Designing a minibinder for a Nonomuraea phospholipase

An isoleucine set between a glutamate and an arginine marks one end of the binding site on this Nonomuraea phospholipase. From there, the site runs along a helix and across to a proline-rich loop.

Target sequence: MVGSSLAALALITAFPAPAVTLQQKLTALSALTQPTARSAAAWRAAWQDRSSWAPYAFDWSTDLCSGSPDKPLGFDFSLPCVRHDFGYRNYKAMGRLPAHRERVDQAFLFDLGRVCAAYAEIRKTACDRLARSYYQAVRRLGAVY

Starting binder, 72 residues: LDELFEEFQELFKDSDMGNFFVEELYKIVYEVMLLAIKKADDDDDDDHHHHHHDDDIEFAREAINYAKSFLQ

A model of the two together, with the target as the first chain:
């Protein structure tokens, strides 16, 4: 009797950890979507270890740069687009995108700028112009997202 | 450089300039060609020892080739 009850209690107490609170989710989402090197690195680590983030129930889906090339003129904008999708999709799912859209777009421009920092001279100039154009596109299109 | 400019004009002749990226690609490739010409002129003034002007012309060619692949 007691052994069976203890085994049953152990099974009950071995339930998966509960989902995080809304405040915990919003705190993490904010930390992963800032226009800083720290935030970008934290997001990339989370992206590579998504299963450990299951309690947060984030939407990790992406269509990369959507209707624009992922690697225009050879400049790899794919990861910046993935992180931008992450910010948009999760804030939209929580009904909070309008309040955070500008910052998420600024993080996108920051990420694109880091891609372009790998280049010099005319290559960097071209990369920076493309980065600004991609940023302006999300500023315009995100108003209806 | 003249050959690149002629190639550039032919490449975008029938393209869909209503497409956002096609329009930006046009502007950027044009600007890259102009910058490559300007740096070549500056290198001539500085006795031909500027180490980057060949790379700039190569990037202009790469940009044209990218546009060819994208627009086909």
């Amino acid at each position: 009797m007691v052994g069976s009850s203890l085994a049953a209690l152990a099974l009950i107490t071995a339930f998966p950890a509960p989902a995080v609170t809304l405040q915990q989710k919003l705190t993490a989402l904010s930390a992963l979507t800032q226009p800083t090197a720290r935030s970008a690195a934290a997001w990339r680590a989370a992206w590579q270890d998504r299963s450990s983030w299951a309690p947060y129930a984030f939407d990790w889906s992406t269509d990369l740069c959507s209707g624009s090339p992922d690697k225009p003129l050879g400049f790899d904008f794919s990861l910046p687009c993935v992180r931008h999708d992450f910010g948009y999709r999760n804030y939209k799912a929580m009904g909070r995108l309008p309040a955070h859209r500008e910052r998420v777009d600024q993080a996108f421009l920051f990420d694109l700028g880091r891609v372009c920092a790998a280049y010099a001279e005319i290559r960097k100039t071209a990369c920076d112009r493309l980065a600004r154009s991609y940023y302006q596109a999300v500023r315009r299109l995100g108003a209806v997202y | 450089l003249d050959e690149l400019f002629e190639e550039f004009q032919e490449l975008f002749k029938d393209s869909d300039m209503g497409n956002f990226f096609v329009e930006e690609l046009y502007k950027i490739v044009y600007e890259v060609m102009l910058l490559a010409i300007k740096k070549a002129d500056d290198d001539d003034d500085d006795d031909h020892h500027h180490h980057h002007h060949d790379d700039d012309i190569e990037f202009a060619r790469e940009a044209i080739n990218y546009a060819k692949s994208f627009l086909q």

That isoleucine is the target's I122, flanked by E121 and R123, and the loop carries P69, P72, L73 and F75. The binder meets this surface with its second and third helices. All structures and binding effects described here come from computation, and none has been measured. Each trial alters the template, meaning the best design so far, and is compared with it.

Trial 1. What does K27A, in the binder's helix 2, do? Prediction: binding is expected to stay about the same. K27 only grazes the target's R129, as does alanine. The binder's E24 gains a salt bridge to R129, with no evident benefit. The template keeps K27.

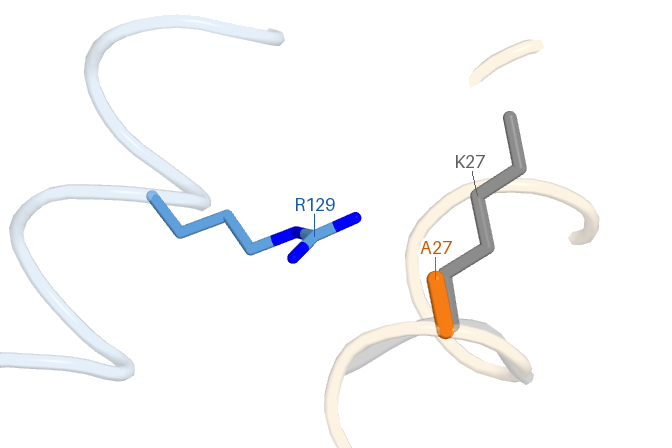
K27A beside the target's R129, with the old side chain gray, the new one orange and target residues blue, as in all the close-ups. Throughout, dashed lines are the polar contacts of just the one model drawn; the text counts only contacts that most of the models share.

Trial 2. How does the binder respond to D55A in helix 3? Prediction: little change in modelled binding. D55 forms a salt bridge with the target's R123, which alanine merely brushes. The binder's E62 also pairs with R123 in the template, which may make this bridge dispensable. D55 stays.

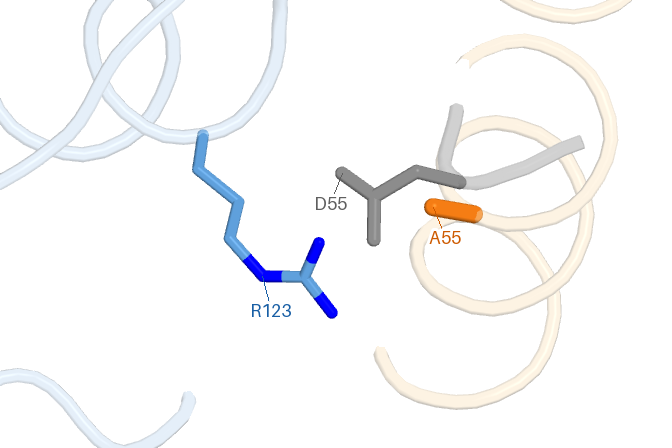
D55A and the target's R123.

Trial 3. What follows from H52Q in helix 3? Prediction: computed binding holds roughly steady. Histidine scarcely reaches the target's E121, while glutamine rests against it. The closer contact seems to add little, and the substitution is not kept.

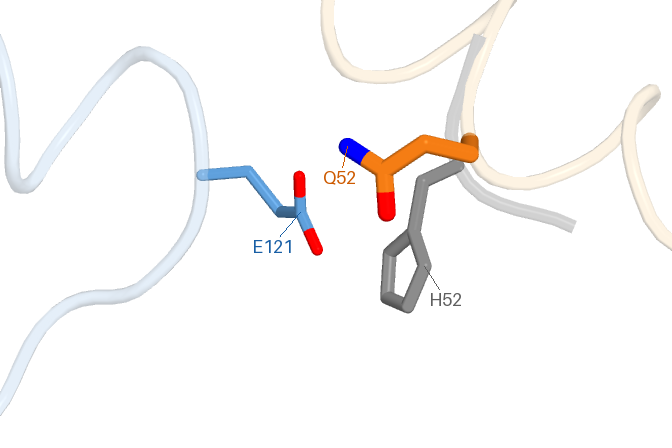
H52Q and the target's E121.

Trial 4. What is the effect of F70V, near the end of helix 3? Prediction: it is predicted to weaken binding. F70 lies against the target's P69, whereas the shorter valine makes no lasting contact. The binder's F20 also loses the target's A137, and its F21 loses Y134. Aromatic rings stack well on proline, and this one probably steadies that whole end of the interface. F70 stays.

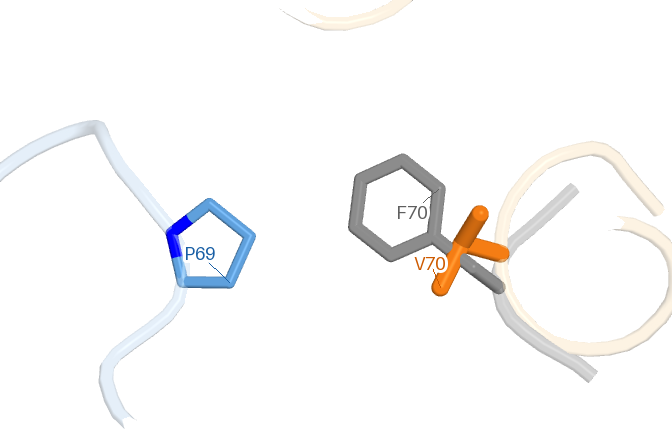
F70V and the target's P69.

Trial 5. How do K39H in helix 2 and F59V in helix 3 fare together? Prediction: the pair is predicted to weaken binding greatly. In the template, K39 forms a salt bridge with the target's E121, and F59 nestles among F75, I122, R123 and A126. The variant has no reliable modelled position on the target, so its contacts cannot be read. Losing a positive charge and shrinking a central hydrophobic side chain could each be costly. Both substitutions are dropped.

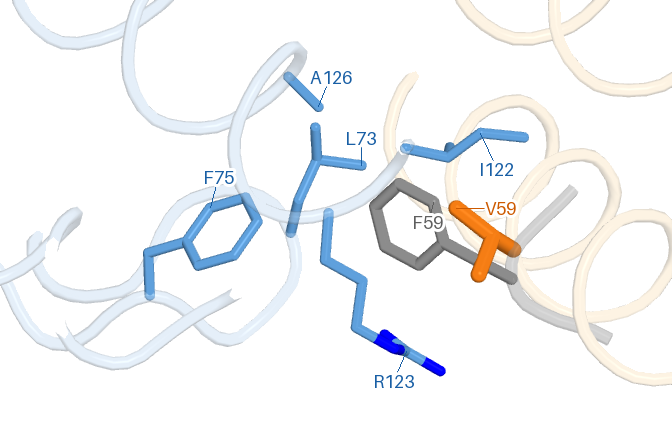
F59V with the target's L73, F75, I122, R123 and A126.

Trial 6. What happens with I28T, midway along helix 2? Prediction: it is predicted to strengthen binding. Threonine touches the target's A126, R129 and L130, just as isoleucine does, so the contacts do not explain the gain. A smaller, partly polar side chain may sit more comfortably where hydrophobic surface meets a charged arginine. The template now carries T28.

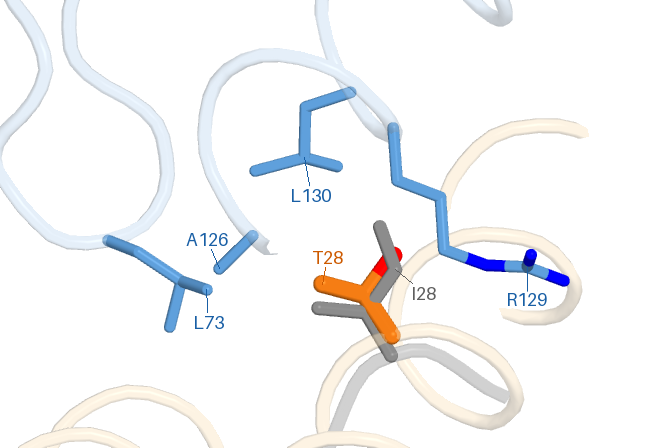
I28T with the target's L73, A126, R129 and L130.

Trial 7. What does H52Q do alongside T28? Prediction: no real shift in binding is expected. Here histidine has no stable contact with the target, and glutamine only skims E121. Neither appears to contribute much, and H52 remains.

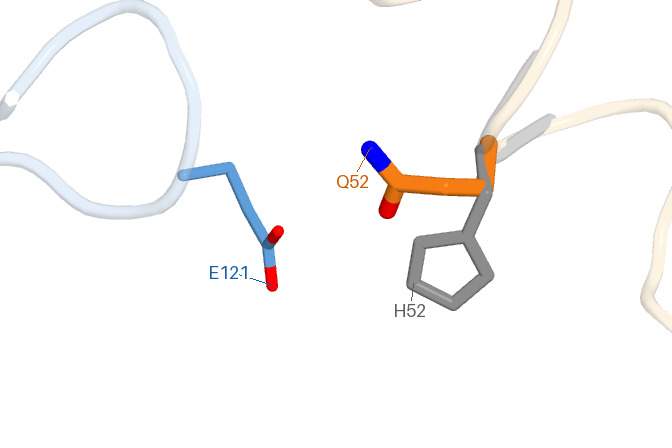
H52Q near the target's E121.

Trial 8. What comes of F20Y in helix 2? Prediction: modelled binding is about level with the template's. F20 lies on the target's S133 and A137. Tyrosine keeps these contacts, reaches R140 and adds a hydrogen bond to the backbone of S133. That bond may simply replace one with water, leaving little net gain. F20 is retained.

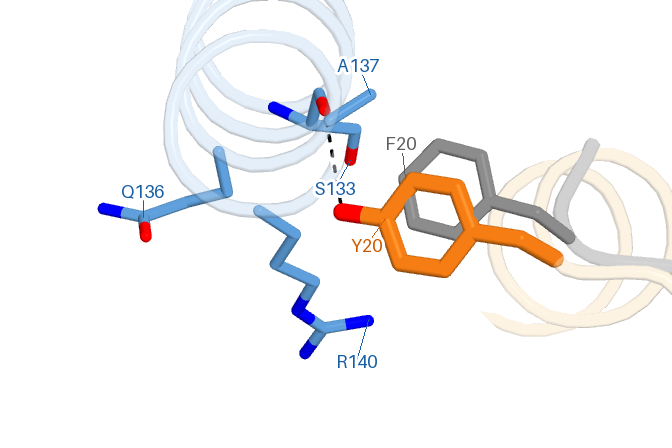
F20Y with the target's S133, Q136, A137 and R140.

Trial 9. How do V29I and A36I, both in helix 2, affect the design? Prediction: together they are predicted to strengthen binding. V29 grazes the target's L73, and I29 has no consistent target contact. A36 hardly reaches the target's I122, whereas I36 presses against it. Fuller hydrophobic cover of I122 is a plausible cause, but neither substitution is tested alone, and I29 could act within the binder. Both join T28 in the template.

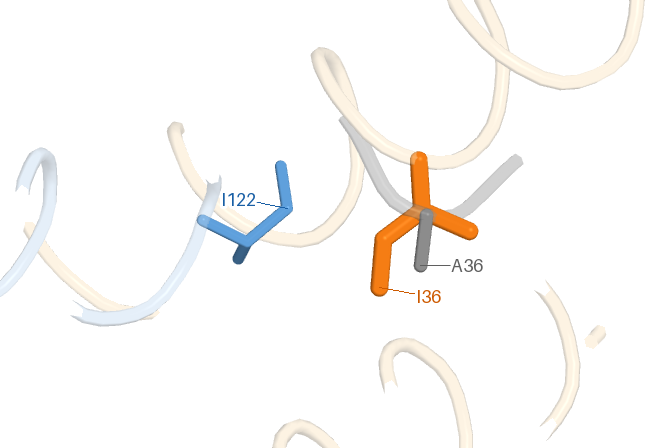
A36I and the target's I122.

Trial 10. What results from F21M with T28E, both in helix 2? Prediction: weaker binding is expected. F21 spans the target's P69, P72 and Y134, of which methionine keeps only P69. E28 forms a salt bridge with the target's R129 and still touches L130, but gives up A126. Elsewhere, the binder's F20 loses S133 and A137, and E24 loses its hydrogen bond to S133, while I29 gains L73 and K39 gains I122. The missing ring or a charge beside hydrophobic surface could be responsible. Neither substitution is kept.

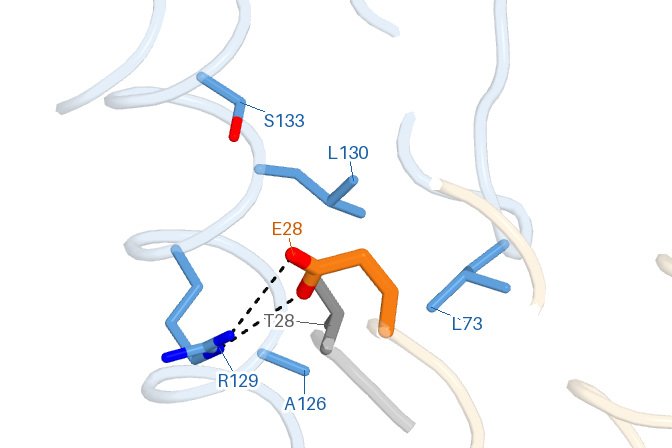
T28E with the target's L73, A126, R129, L130 and S133.

Trial 11. What about E6D in helix 1 with E31L in helix 2? Prediction: this combination is predicted to weaken binding. Position 6 makes no regular target contact with either residue. E31 lies along the target's R129 and forms a salt bridge with it, while leucine just brushes T125 and R129. The binder's F20 also loses S133. The broken charge pair is the likelier cause, although aspartate, a poorer helix former, may contribute. The template is unchanged.

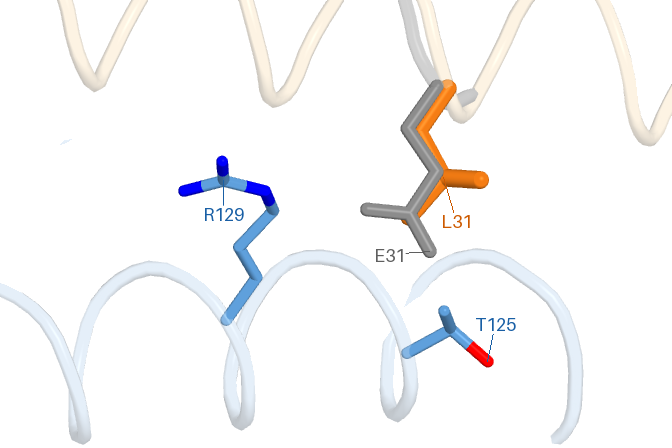
E31L with the target's T125 and R129.

Trial 12. Does K13R in helix 1 make a difference? Prediction: very little, in computed binding. Neither side chain engages the target, and the positive charge is preserved. K13 stays.

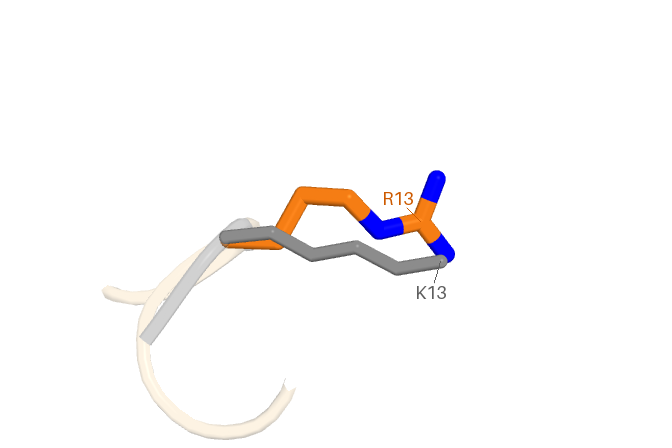
K13R, with no target residue near enough to be drawn.

Trial 13. What does G18S, in the loop before helix 2, bring? Prediction: binding is expected to remain much as it is. Neither glycine nor serine holds a target contact, and the loop apparently tolerates a small side chain. G18 stays.

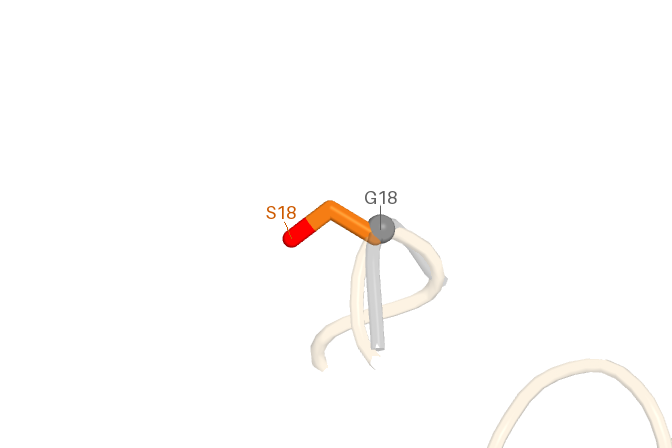
G18S, with no target residue close enough to be shown.

Trial 14. How does D42R in helix 2 combine with H52Q? Prediction: the pair is about neutral for modelled binding. Position 42 has no settled target contact with either charge. In this template H52 forms a hydrogen bond with the target's E121, which glutamine only grazes, so that bond seems to matter little. Neither substitution is adopted.

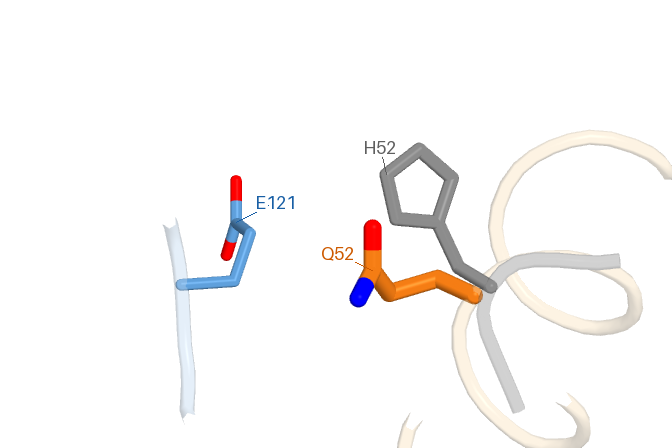
H52Q beside the target's E121.

Trial 15. What happens when helix 2 takes F20E and K27E? Prediction: computed binding is largely unaltered. E20 trades the ring's contacts with the target's S133 and A137 for a salt bridge to R140. E27 forms a salt bridge with R129, which lysine hardly touches. The binder's T28 gains a hydrogen bond to R129 but loses L130, and E24 loses its hydrogen bond to S133. Gains and losses may cancel, and the template stands.

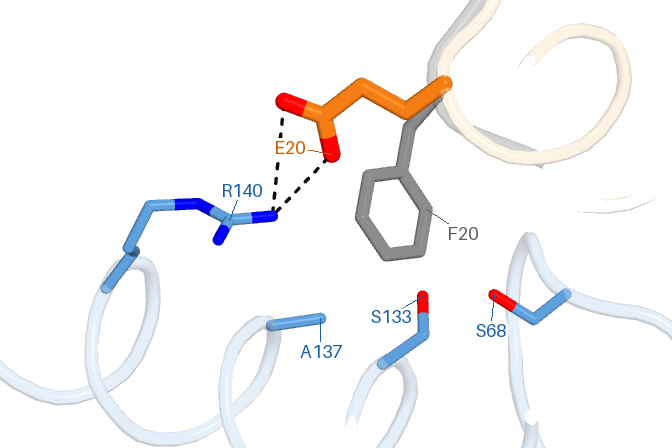
F20E with the target's S68, S133, A137 and R140.

Trial 16. What does H52Q do alone on the present template? Prediction: no appreciable change in binding is expected. Histidine's hydrogen bond to the target's E121 gives way to simple contact from glutamine. Either polar residue seems to suit this position, and H52 stays.

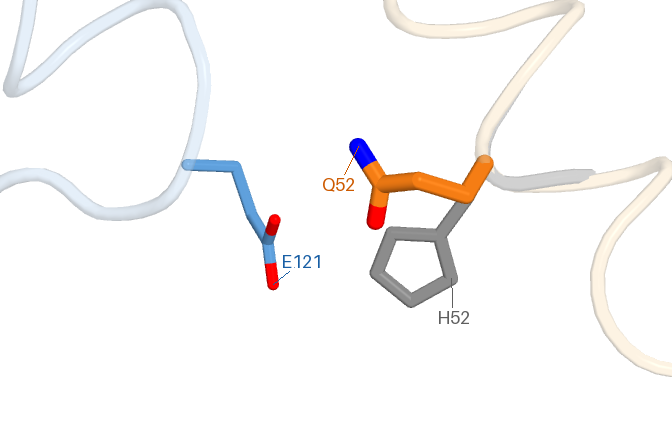
H52Q with the target's E121.

Trial 17. What is the effect of F21L with K39E, both in helix 2? Prediction: they are predicted to weaken binding sharply. Leucine loses F21's contacts with the target's P69, P72 and Y134 and touches S68 instead. E39 loses the salt bridge to the target's E121, whose charge it now shares. The binder's F59 also parts from I122, while A63 settles against L73. Both ends of the interface are disturbed, so the loss cannot be assigned to either substitution. Both are discarded.

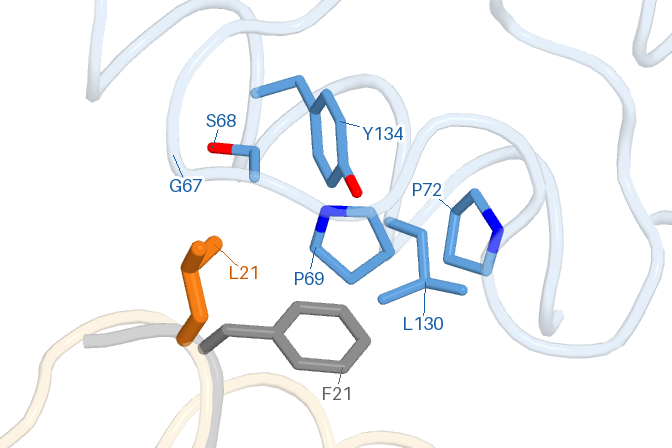
F21L with the target's G67, S68, P69, P72, L130 and Y134.

Trial 18. How does K38E in helix 2 fare? Prediction: modelled binding stays close to the template's. Unlike its neighbor K39, position 38 has no steady partner on the target with either residue, which probably explains why the charge reversal is tolerated. K38 remains.

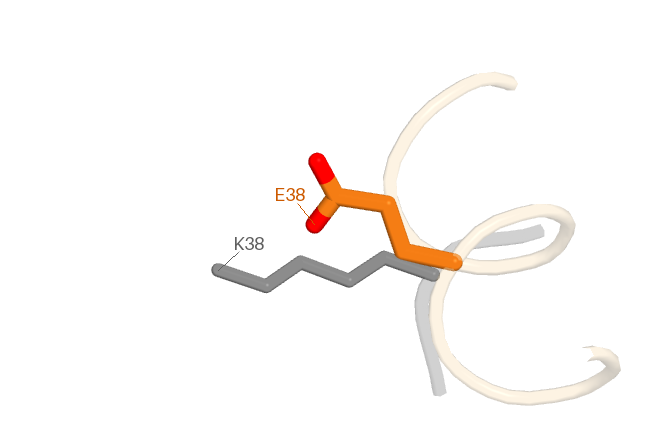
K38E, with no target residue near enough to appear.

Trial 19. What follows from K27W in helix 2 with A63V in helix 3? Prediction: a large loss of binding is expected. Tryptophan, like lysine, only skims the target's R129. A63 just reaches the target's L73, and valine sits firmly against it. These contacts do not account for the loss. Branched valine may crowd the interface or strain its helix, but the bulky tryptophan could also be at fault. Neither is kept.

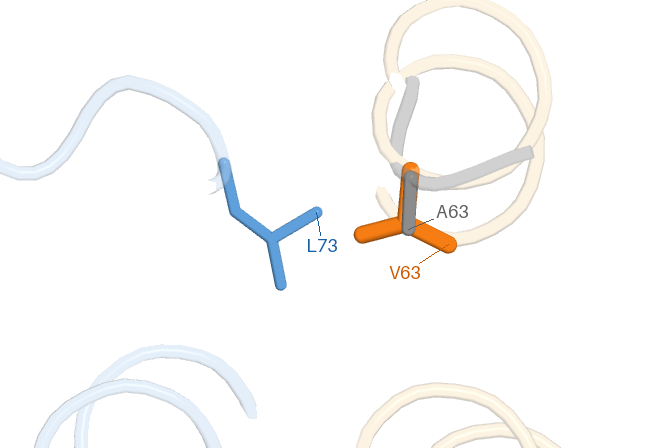
A63V and the target's L73.

The best design overall is the template from trial 9, carrying I28T, V29I and A36I. It is predicted to bind much more strongly than the starting design, and its interface is modelled with confidence.

Final binder: LDELFEEFQELFKDSDMGNFFVEELYKTIYEVMLLIIKKADDDDDDDHHHHHHDDDIEFAREAINYAKSFLQ

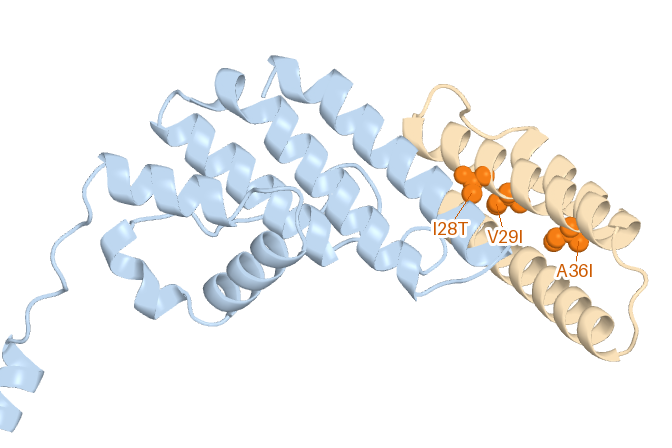
The whole final complex, with the target pale blue, the binder pale orange and the side chains that differ from the start as orange spheres.

What does this target want from a binder? The predictions favor aromatic rings against its proline-rich loop: the binder's F70 on P69, F21 on P69, P72 and Y134, and Y66 on P72 and L73. Only F70 is tested alone, and Y66 is never varied. Around the target's I122, they favor hydrophobic cover from the binder's V32, L35, I36 and F59, with I36 arriving together with I29. At binder position 28, facing A126, R129 and L130, they prefer threonine to isoleucine.

Among the charges, the predictions favor keeping the binder's E31 opposite R129 and K39 opposite E121, though both are only changed in pairs. The binder's E24 also pairs with R129, and D55 and E62 with R123, although D55 appears dispensable. Binder positions 13, 18, 20, 38, 42 and 52 tolerate the substitutions tried, and extra polar contacts at the rim bring no clear predicted gain.

The predictions argue against shrinking F70 to valine. With less certainty, since these come from paired substitutions, they also argue against replacing the rings at 21 and 59, placing glutamate at 28, removing the charge at 31, losing the positive charge at 39, and adding bulk at 27 and 63 together.